# Side-chain substitutions in a minibinder for a MafI family immunity protein

The target is a MafI family immunity protein from Amycolatopsis.

Target sequence: MGVSADFRERLLDIIANKRYDECRPLLIEELERGTPRDELYQELLDLMLFLRAEGREDDEDEVADVAELMTNWARPENRV

Starting binder sequence: SKEERRQYFRLVADLKELLSQPMSGEVEKEIREVVEKIAKFLPPEKAEAFRELVEEVIKDGKSPRGILINLIN

Here is the predicted structure of the unmutated complex.
Amino acid sequence: MGVSADFRERLLDIIANKRYDECRPLLIEELERGTPRDELYQELLDLMLFLRAEGREDDEDEVADVAELMTNWARPENRV
Amino acid sequence: SKEERRQYFRLVADLKELLSQPMSGEVEKEIREVVEKIAKFLPPEKAEAFRELVEEVIKDGKSPRGILINLIN
Repeated sequence: MGVSADFRERLLDIIANKRYDECRPLLIEELERGTPRDELYQELLDLMLFLRAEGREDDEDEVADVAELMTNWARPENRV
Repeated sequence: SKEERRQYFRLVADLKELLSQPMSGEVEKEIREVVEKIAKFLPPEKAEAFRELVEEVIKDGKSPRGILINLIN
């Protein structure tokens, strides 16, 4: 049980095409597959580190916005 | 602010990477520096619980998973 293999590609595609409203549904889909919340959160952090290492800091910050959806920082209506 | 929230998650990612490294005096120092930066974003009671969990990882070799779970909630 873990984050699906295509999750990173799907999330980065959403961000690259500015389809930000699809981020929350993607997270929900992954959780509904049975992926633990902490594993999904850790995957988002790992993706941030990967993007940083490639010099893609704007993309890293977009992923940070997605990570926020999994925490109490997000407004209740946006929270996953 | 949005910039502050992005900074917070960048710091949490930093902490995750540091906790994956072999423990050394240098790594411990870097961990503690990042922890204090993260703690400034947290309510006082949560900041204290967070610091205690980090010390358990540094001193007792416990899994860092509990730290990240704490930061989600």

All structures and binding outcomes described here are computed predictions, and none has been measured.

## The middle of helix 1

The first mutant changes binder arginine 10 to asparagine. In the starting design, this helix 1 arginine forms a salt bridge with the target's Asp61, lies against its Glu60 and makes a backbone hydrogen bond with its Arg52. Predicted affinity is much lower, and the starting design remains the running best. Asn10 only grazes target Met48, Arg52 and Glu60, probably because a short, neutral amide replaces neither the reach nor the charge of arginine. Binder Arg6 picks up a salt bridge to target Asp61 and binder Phe9 meets target Trp73, but these gains do not compensate.

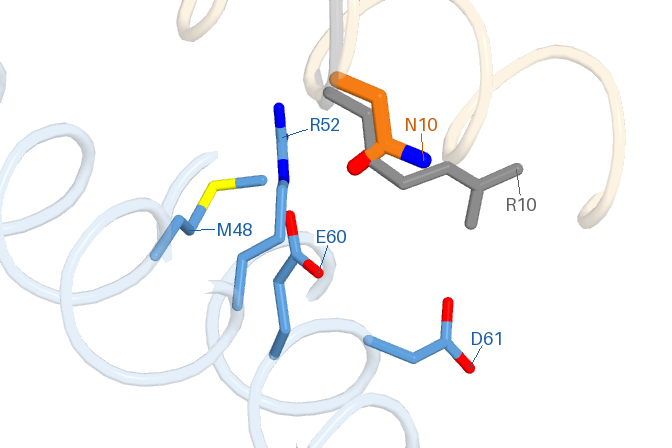
Binder arginine 10 (gray) to asparagine (orange), with target Met48, Arg52, Glu60 and Asp61 in blue. Each close-up shows one of several predicted models, with close polar atoms joined by dashes; only those that persist from model to model count as bonds in the text.

One helical turn along, the binder's Ala13 rests against target Leu45 and Leu49. On changing alanine 13 to methionine, the modelled interface deteriorates sharply. The mutant cannot be placed reliably on the target, so there are no new contacts to interpret. A plausible explanation is that the helix sits too close to these leucines to admit a long side chain, even a hydrophobic one.

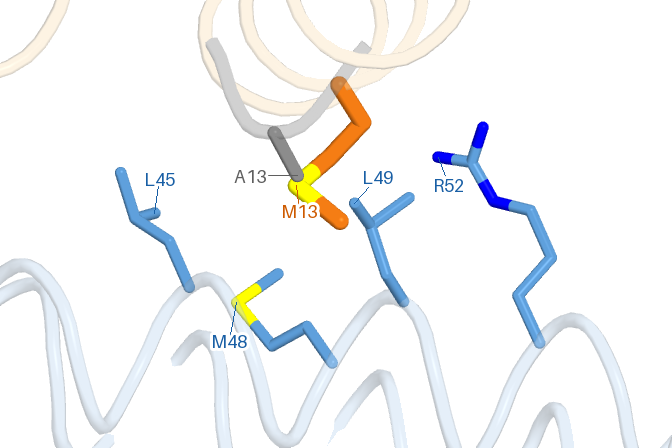
Binder alanine 13 to methionine, with target Leu45, Met48, Leu49 and Arg52.

Changing binder alanine 13 to valine presents a shorter, branched side chain to the same leucines. This mutant underperforms in silico, and alanine stays. Val13 touches target Leu45, Met48, Leu49 and Arg52, but binder Arg10 loses its contact with target Glu60, and binder Lys16 trades packing against target Gln42 for a hydrogen bond. Added bulk seems to disturb the seating of the helix, which would fit the heavier penalty for methionine.

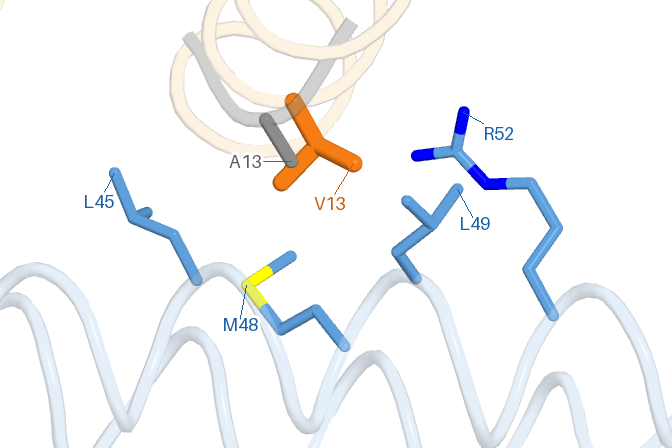
Binder alanine 13 to valine, beside target Leu45, Met48, Leu49 and Arg52.

## The acidic patches and the neighbouring hydrophobic surface

Binder Arg6, in helix 1, lies along target Asp61 and forms salt bridges with target Glu62 and Asp65. With the substitution of arginine 6 to glycine, predicted binding is greatly reduced. Gly6 has no lasting contact with the target, although binder Phe9 gains one with target Trp73. The loss of pairing with the acidic patch is the likely cause, and glycine's flexibility may also weaken the helix.

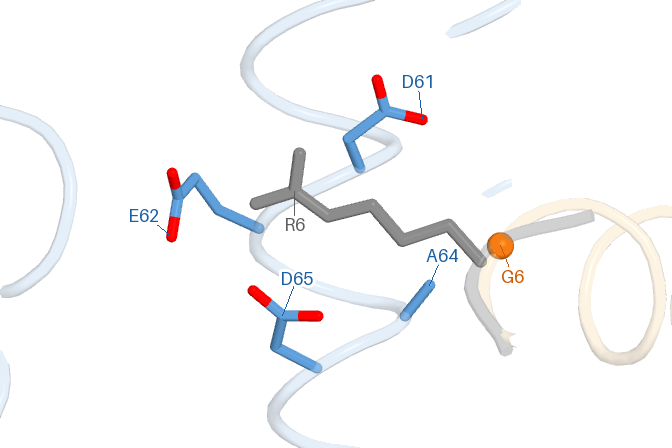
Binder arginine 6 to glycine, with target Asp61, Glu62, Ala64 and Asp65.

In helix 4, the next mutant changes binder arginine 65 to alanine, at a position that forms a salt bridge with target Asp38. Predicted binding is essentially unchanged, and the running best keeps its arginine. Ala65 makes no persistent contact with the target, so this salt bridge appears to contribute little. Ion pairs exposed to water often gain about as much from pairing as they lose in hydration.

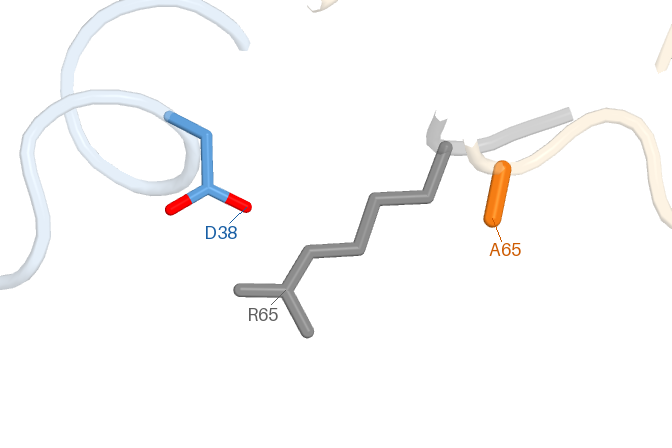
Binder arginine 65 to alanine, with target Asp38.

Back in helix 1, binder arginine 6 to asparagine places a neutral amide where the arginine meets target Asp61, Glu62 and Asp65. Predicted affinity is lower than for the running best. Asn6 still touches Asp61 but engages neither Glu62 nor Asp65, while binder Phe9 again gains contact with target Trp73. Keeping some packing may explain why asparagine costs less than glycine.

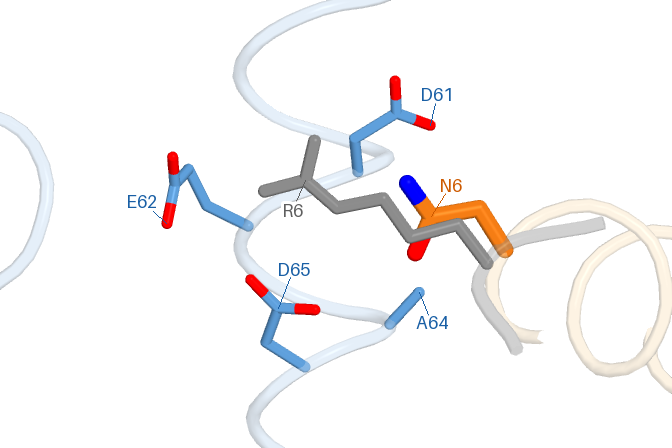
Binder arginine 6 to asparagine, near target Asp61, Glu62, Ala64 and Asp65.

Binder arginine 6 to histidine offers an imidazole ring to the same acidic residues. The mutant performs about as well in silico as the running best and is not carried forward. His6 rests on target Asp61 and hydrogen-bonds to target Asp65. Elsewhere, binder Phe9 and Arg65 gain packing against target Trp73 and Asp38, respectively, and binder Arg5 loses its packing against target Glu68. Since histidine is usually uncharged, a polar bond to Asp65 may matter more here than positive charge itself.

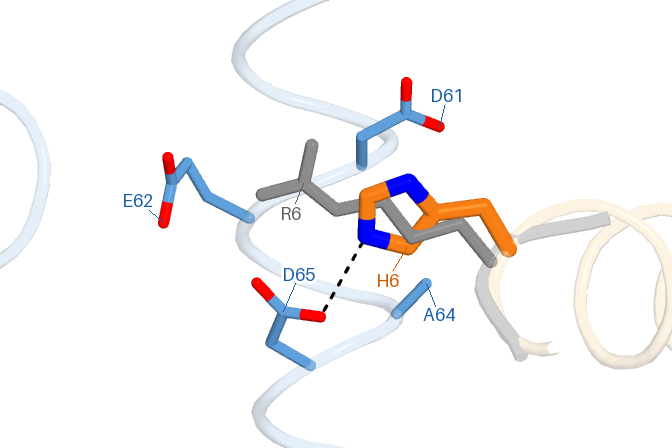
Binder arginine 6 to histidine, with target Asp61, Glu62, Ala64 and Asp65.

The ring of binder Phe9 sits among target Tyr41, Met48, Ala64, Ala67, Glu68 and Thr71. Changing phenylalanine 9 to lysine gives a far lower predicted affinity. Lys9 retains Met48, Ala64 and Glu68 as neighbours but loses the others. A slender chain probably cannot fill the space the ring occupies, and its charge would be costly to bury in these largely nonpolar surroundings.

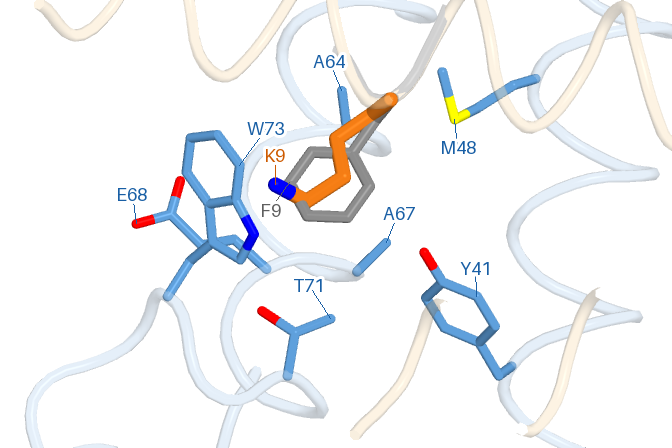
Binder phenylalanine 9 to lysine, among target Tyr41, Met48, Ala64, Ala67, Glu68, Thr71 and Trp73.

Binder arginine 6 to glutamate reverses the charge of the side chain that contacts target Asp61, Glu62 and Asp65. The mutant underperforms in silico by a wide margin, leaving the starting design as the running best. No dependable bound arrangement emerges, so the explanation rests on chemistry alone: a carboxylate facing a cluster of other carboxylates is likely to be repelled.

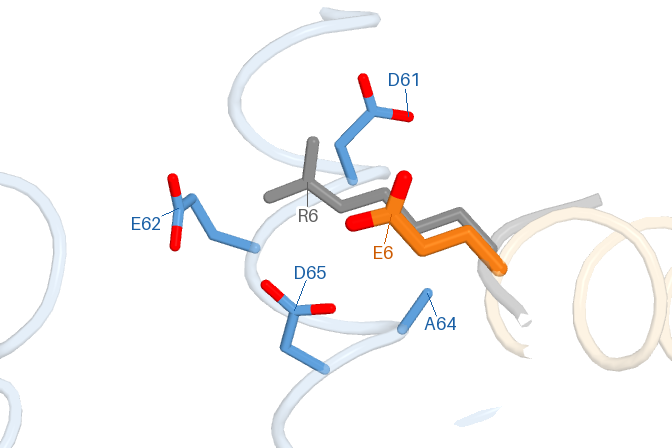
Binder arginine 6 to glutamate, with target Asp61, Glu62, Ala64 and Asp65.

## Helix 4 and the rim of the interface

Near the binder's C terminus, Ile72 of helix 4 lies against target Asp38 and Tyr41. With isoleucine 72 to leucine, the modelled interface improves, and this mutant becomes the running best. Leu72 keeps those partners and also reaches target Met70. The side chains are isomers, so shape is the probable cause. Leucine branches farther from the backbone, which may bring a methyl group up to the methionine, and it generally suits a helix better.

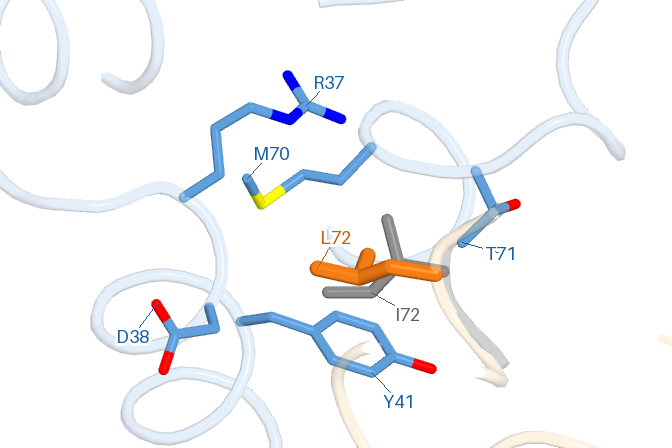
Binder isoleucine 72 to leucine, with target Arg37, Asp38, Tyr41, Met70 and Thr71.

On this new background, binder leucine 72 to tyrosine puts an aromatic ring at the position touching target Asp38, Tyr41 and Met70. Predicted binding is reduced, so leucine is retained. Tyr72 hydrogen-bonds to the backbone of target Asp38 and contacts that residue along with target Tyr41 and Thr71, but no longer meets Met70. Of the residues tried here, only leucine reaches the methionine, suggesting that this nonpolar fit is worth more than the added hydrogen bond.

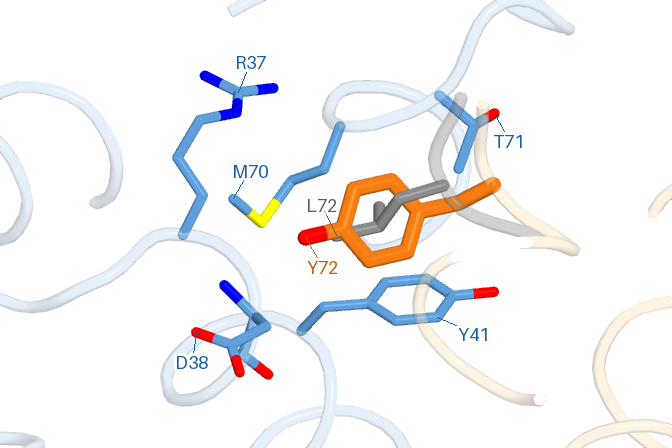
Binder leucine 72 to tyrosine, beside target Arg37, Asp38, Tyr41, Met70 and Thr71.

In helix 1, binder glutamate 17 to aspartate shortens a side chain that leans on target Leu49. Predicted affinity stays about level, and the substitution is not kept. Asp17 touches the same leucine, so the extra methylene group of glutamate seems unnecessary for this contact.

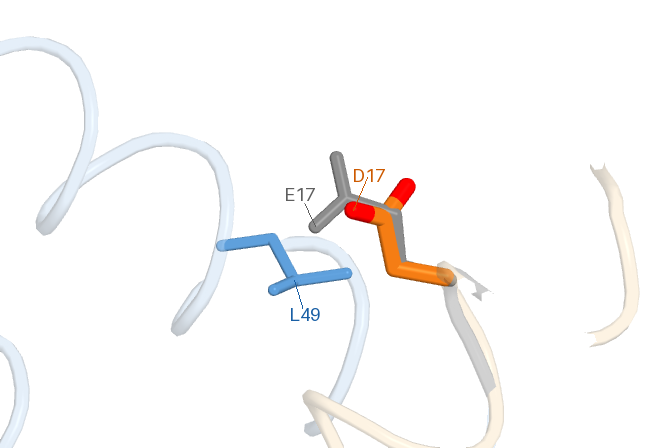
Binder glutamate 17 to aspartate, with target Leu49.

Binder Leu68, one turn before position 72 in helix 4, contacts target Gln42. Changing leucine 68 to phenylalanine yields a mutant that outperforms the running best in silico and replaces it, carrying Leu72 along. Phe68 keeps Gln42 and extends to target Tyr41 and Leu45. Meanwhile, binder Lys16 gains packing against target Asp46, and binder Arg6 loses a contact with target Ala64. The broad ring probably covers hydrophobic surface that leucine leaves unused.

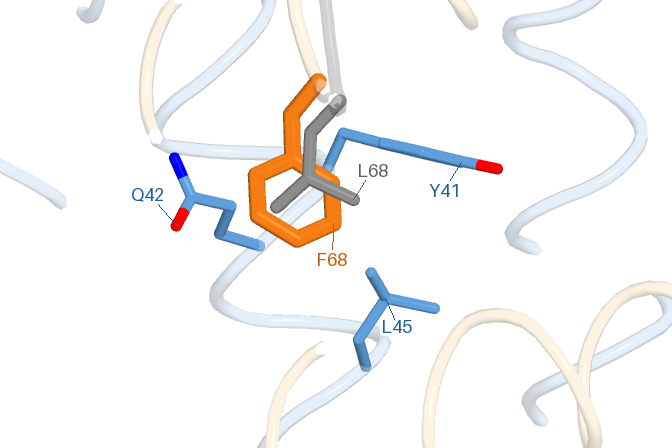
Binder leucine 68 to phenylalanine, with target Tyr41, Gln42 and Leu45.

## Charged positions in and around the interface

The next mutant changes binder glutamate 48 to alanine, at a helix 3 position with no consistent target contact. Predicted binding is effectively unchanged, and the running best stands. Ala48 does not engage the target either, as expected for a position outside the binding face.

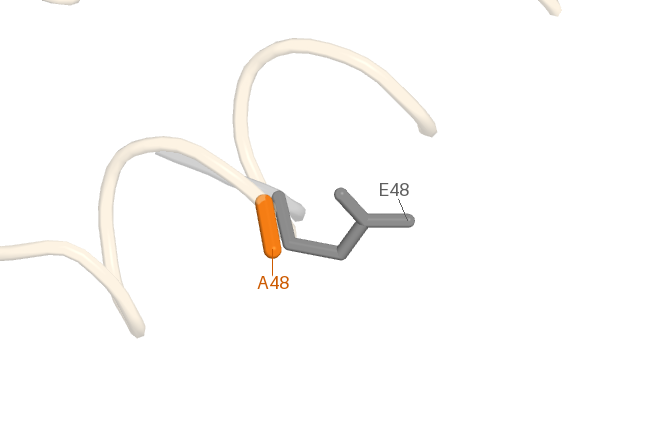
Binder glutamate 48 to alanine, with no target residue near enough to be drawn.

Binder glutamate 17 to serine places a small, neutral side chain at the contact with target Leu49. The modelled interface neither improves nor deteriorates appreciably, and glutamate stays. Ser17 still touches the leucine. Together with the aspartate mutant, this suggests that neither length nor negative charge matters much here.

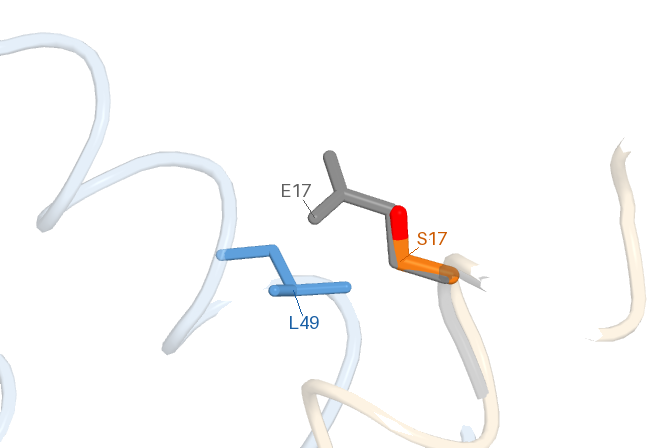
Binder glutamate 17 to serine, beside target Leu49.

Early in helix 1, binder Arg5 lies against target Glu68 and Trp73 and forms a salt bridge with the glutamate. The mutant carrying arginine 5 to lysine roughly matches the running best in silico and does not replace it. Lys5 reproduces both the packing and the salt bridge. A long aliphatic stem ending in a positive charge appears sufficient at this position.

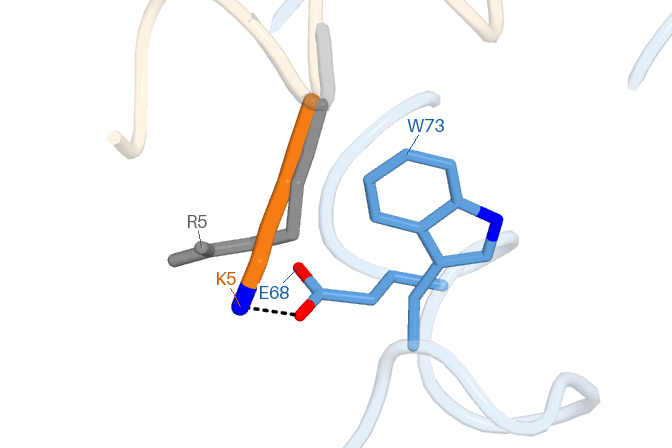
Binder arginine 5 to lysine, with target Glu68 and Trp73.

Binder arginine 6 to lysine makes the same exchange at the adjacent position, which in the running best touches target Asp61 and forms a salt bridge with target Asp65. Predicted affinity is lower, and arginine is retained. Lys6 keeps only the Asp61 contact. In addition, binder Lys2 loses its own salt bridge to Asp65, and binder Arg5 and Phe68 lose packing against target Glu68 and Tyr41, respectively. Charge alone therefore seems insufficient. The likelier requirement is a geometry that bonds to Asp65, which only arginine and histidine provide among the residues tried.

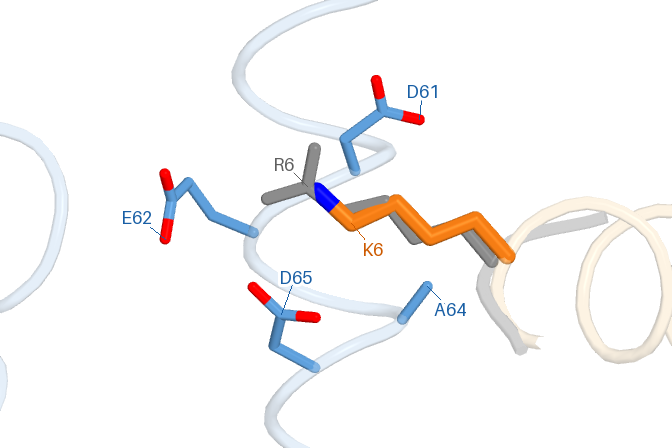
Binder arginine 6 to lysine, with target Asp61, Glu62, Ala64 and Asp65.

Binder Asp14, in the middle of helix 1, forms a salt bridge with target Arg52. Changing aspartate 14 to asparagine leaves predicted binding about the same, and the substitution is not carried forward. Asn14 hydrogen-bonds to the same arginine, so a neutral polar partner of similar shape can apparently stand in for the charged one.

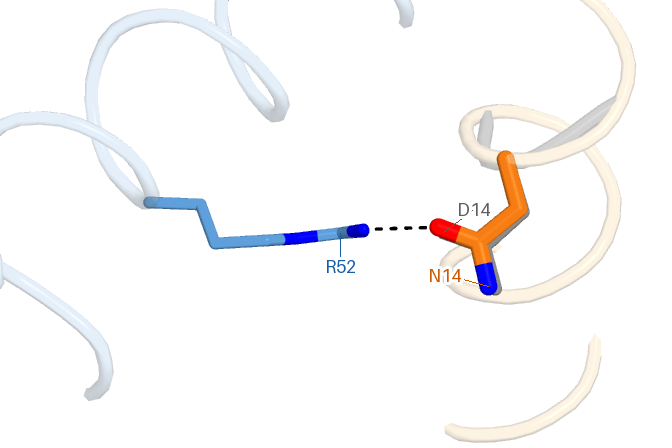
Binder aspartate 14 to asparagine, with target Arg52.

## The interface as a whole

The best design overall combines isoleucine 72 to leucine with leucine 68 to phenylalanine, both in helix 4. Its predicted affinity is much higher than that of the starting design, and its interface is modelled with confidence.

Final binder sequence: SKEERRQYFRLVADLKELLSQPMSGEVEKEIREVVEKIAKFLPPEKAEAFRELVEEVIKDGKSPRGIFINLLN

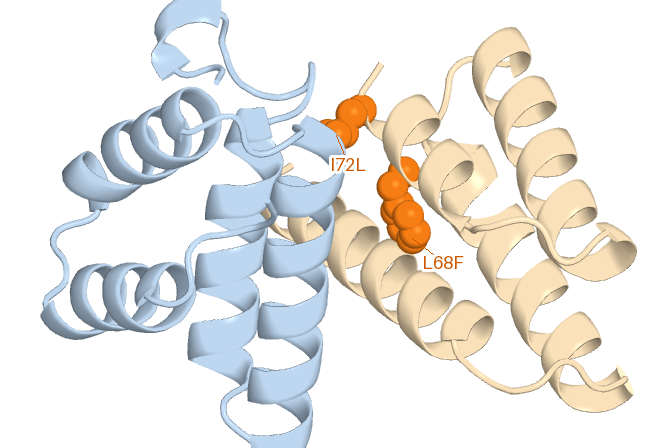
The final complex, with the target in pale blue, the binder in pale orange and the substituted binder side chains Phe68 and Leu72 as orange spheres.

The predictions favor a binder that covers the target's hydrophobic surface with side chains of closely matched size. On helix 1, this means phenylalanine at position 9, set among target Tyr41, Met48, Ala67 and their neighbours, and a residue as small as alanine at position 13, against target Leu45 and Leu49. On helix 4, it means phenylalanine at position 68, spanning target Tyr41, Gln42 and Leu45, and leucine at position 72, which in the final model touches target Arg37, Asp38, Tyr41 and Met70.

Opposite the target's acidic stretch from Glu60 to Asp65, the predictions favor arginine at binder position 10 and, at position 6, a side chain that bonds to Asp65, either arginine or histidine. Binder positions 5, 14, 17, 48 and 65 tolerate the individual substitutions tried, with no clear predicted gain. The changes to avoid, by these predictions, are added bulk at position 13, lysine in place of the ring at 9, a short amide at 10, tyrosine at 72, and a residue at 6 that is acidic or fails to engage the target's Asp65.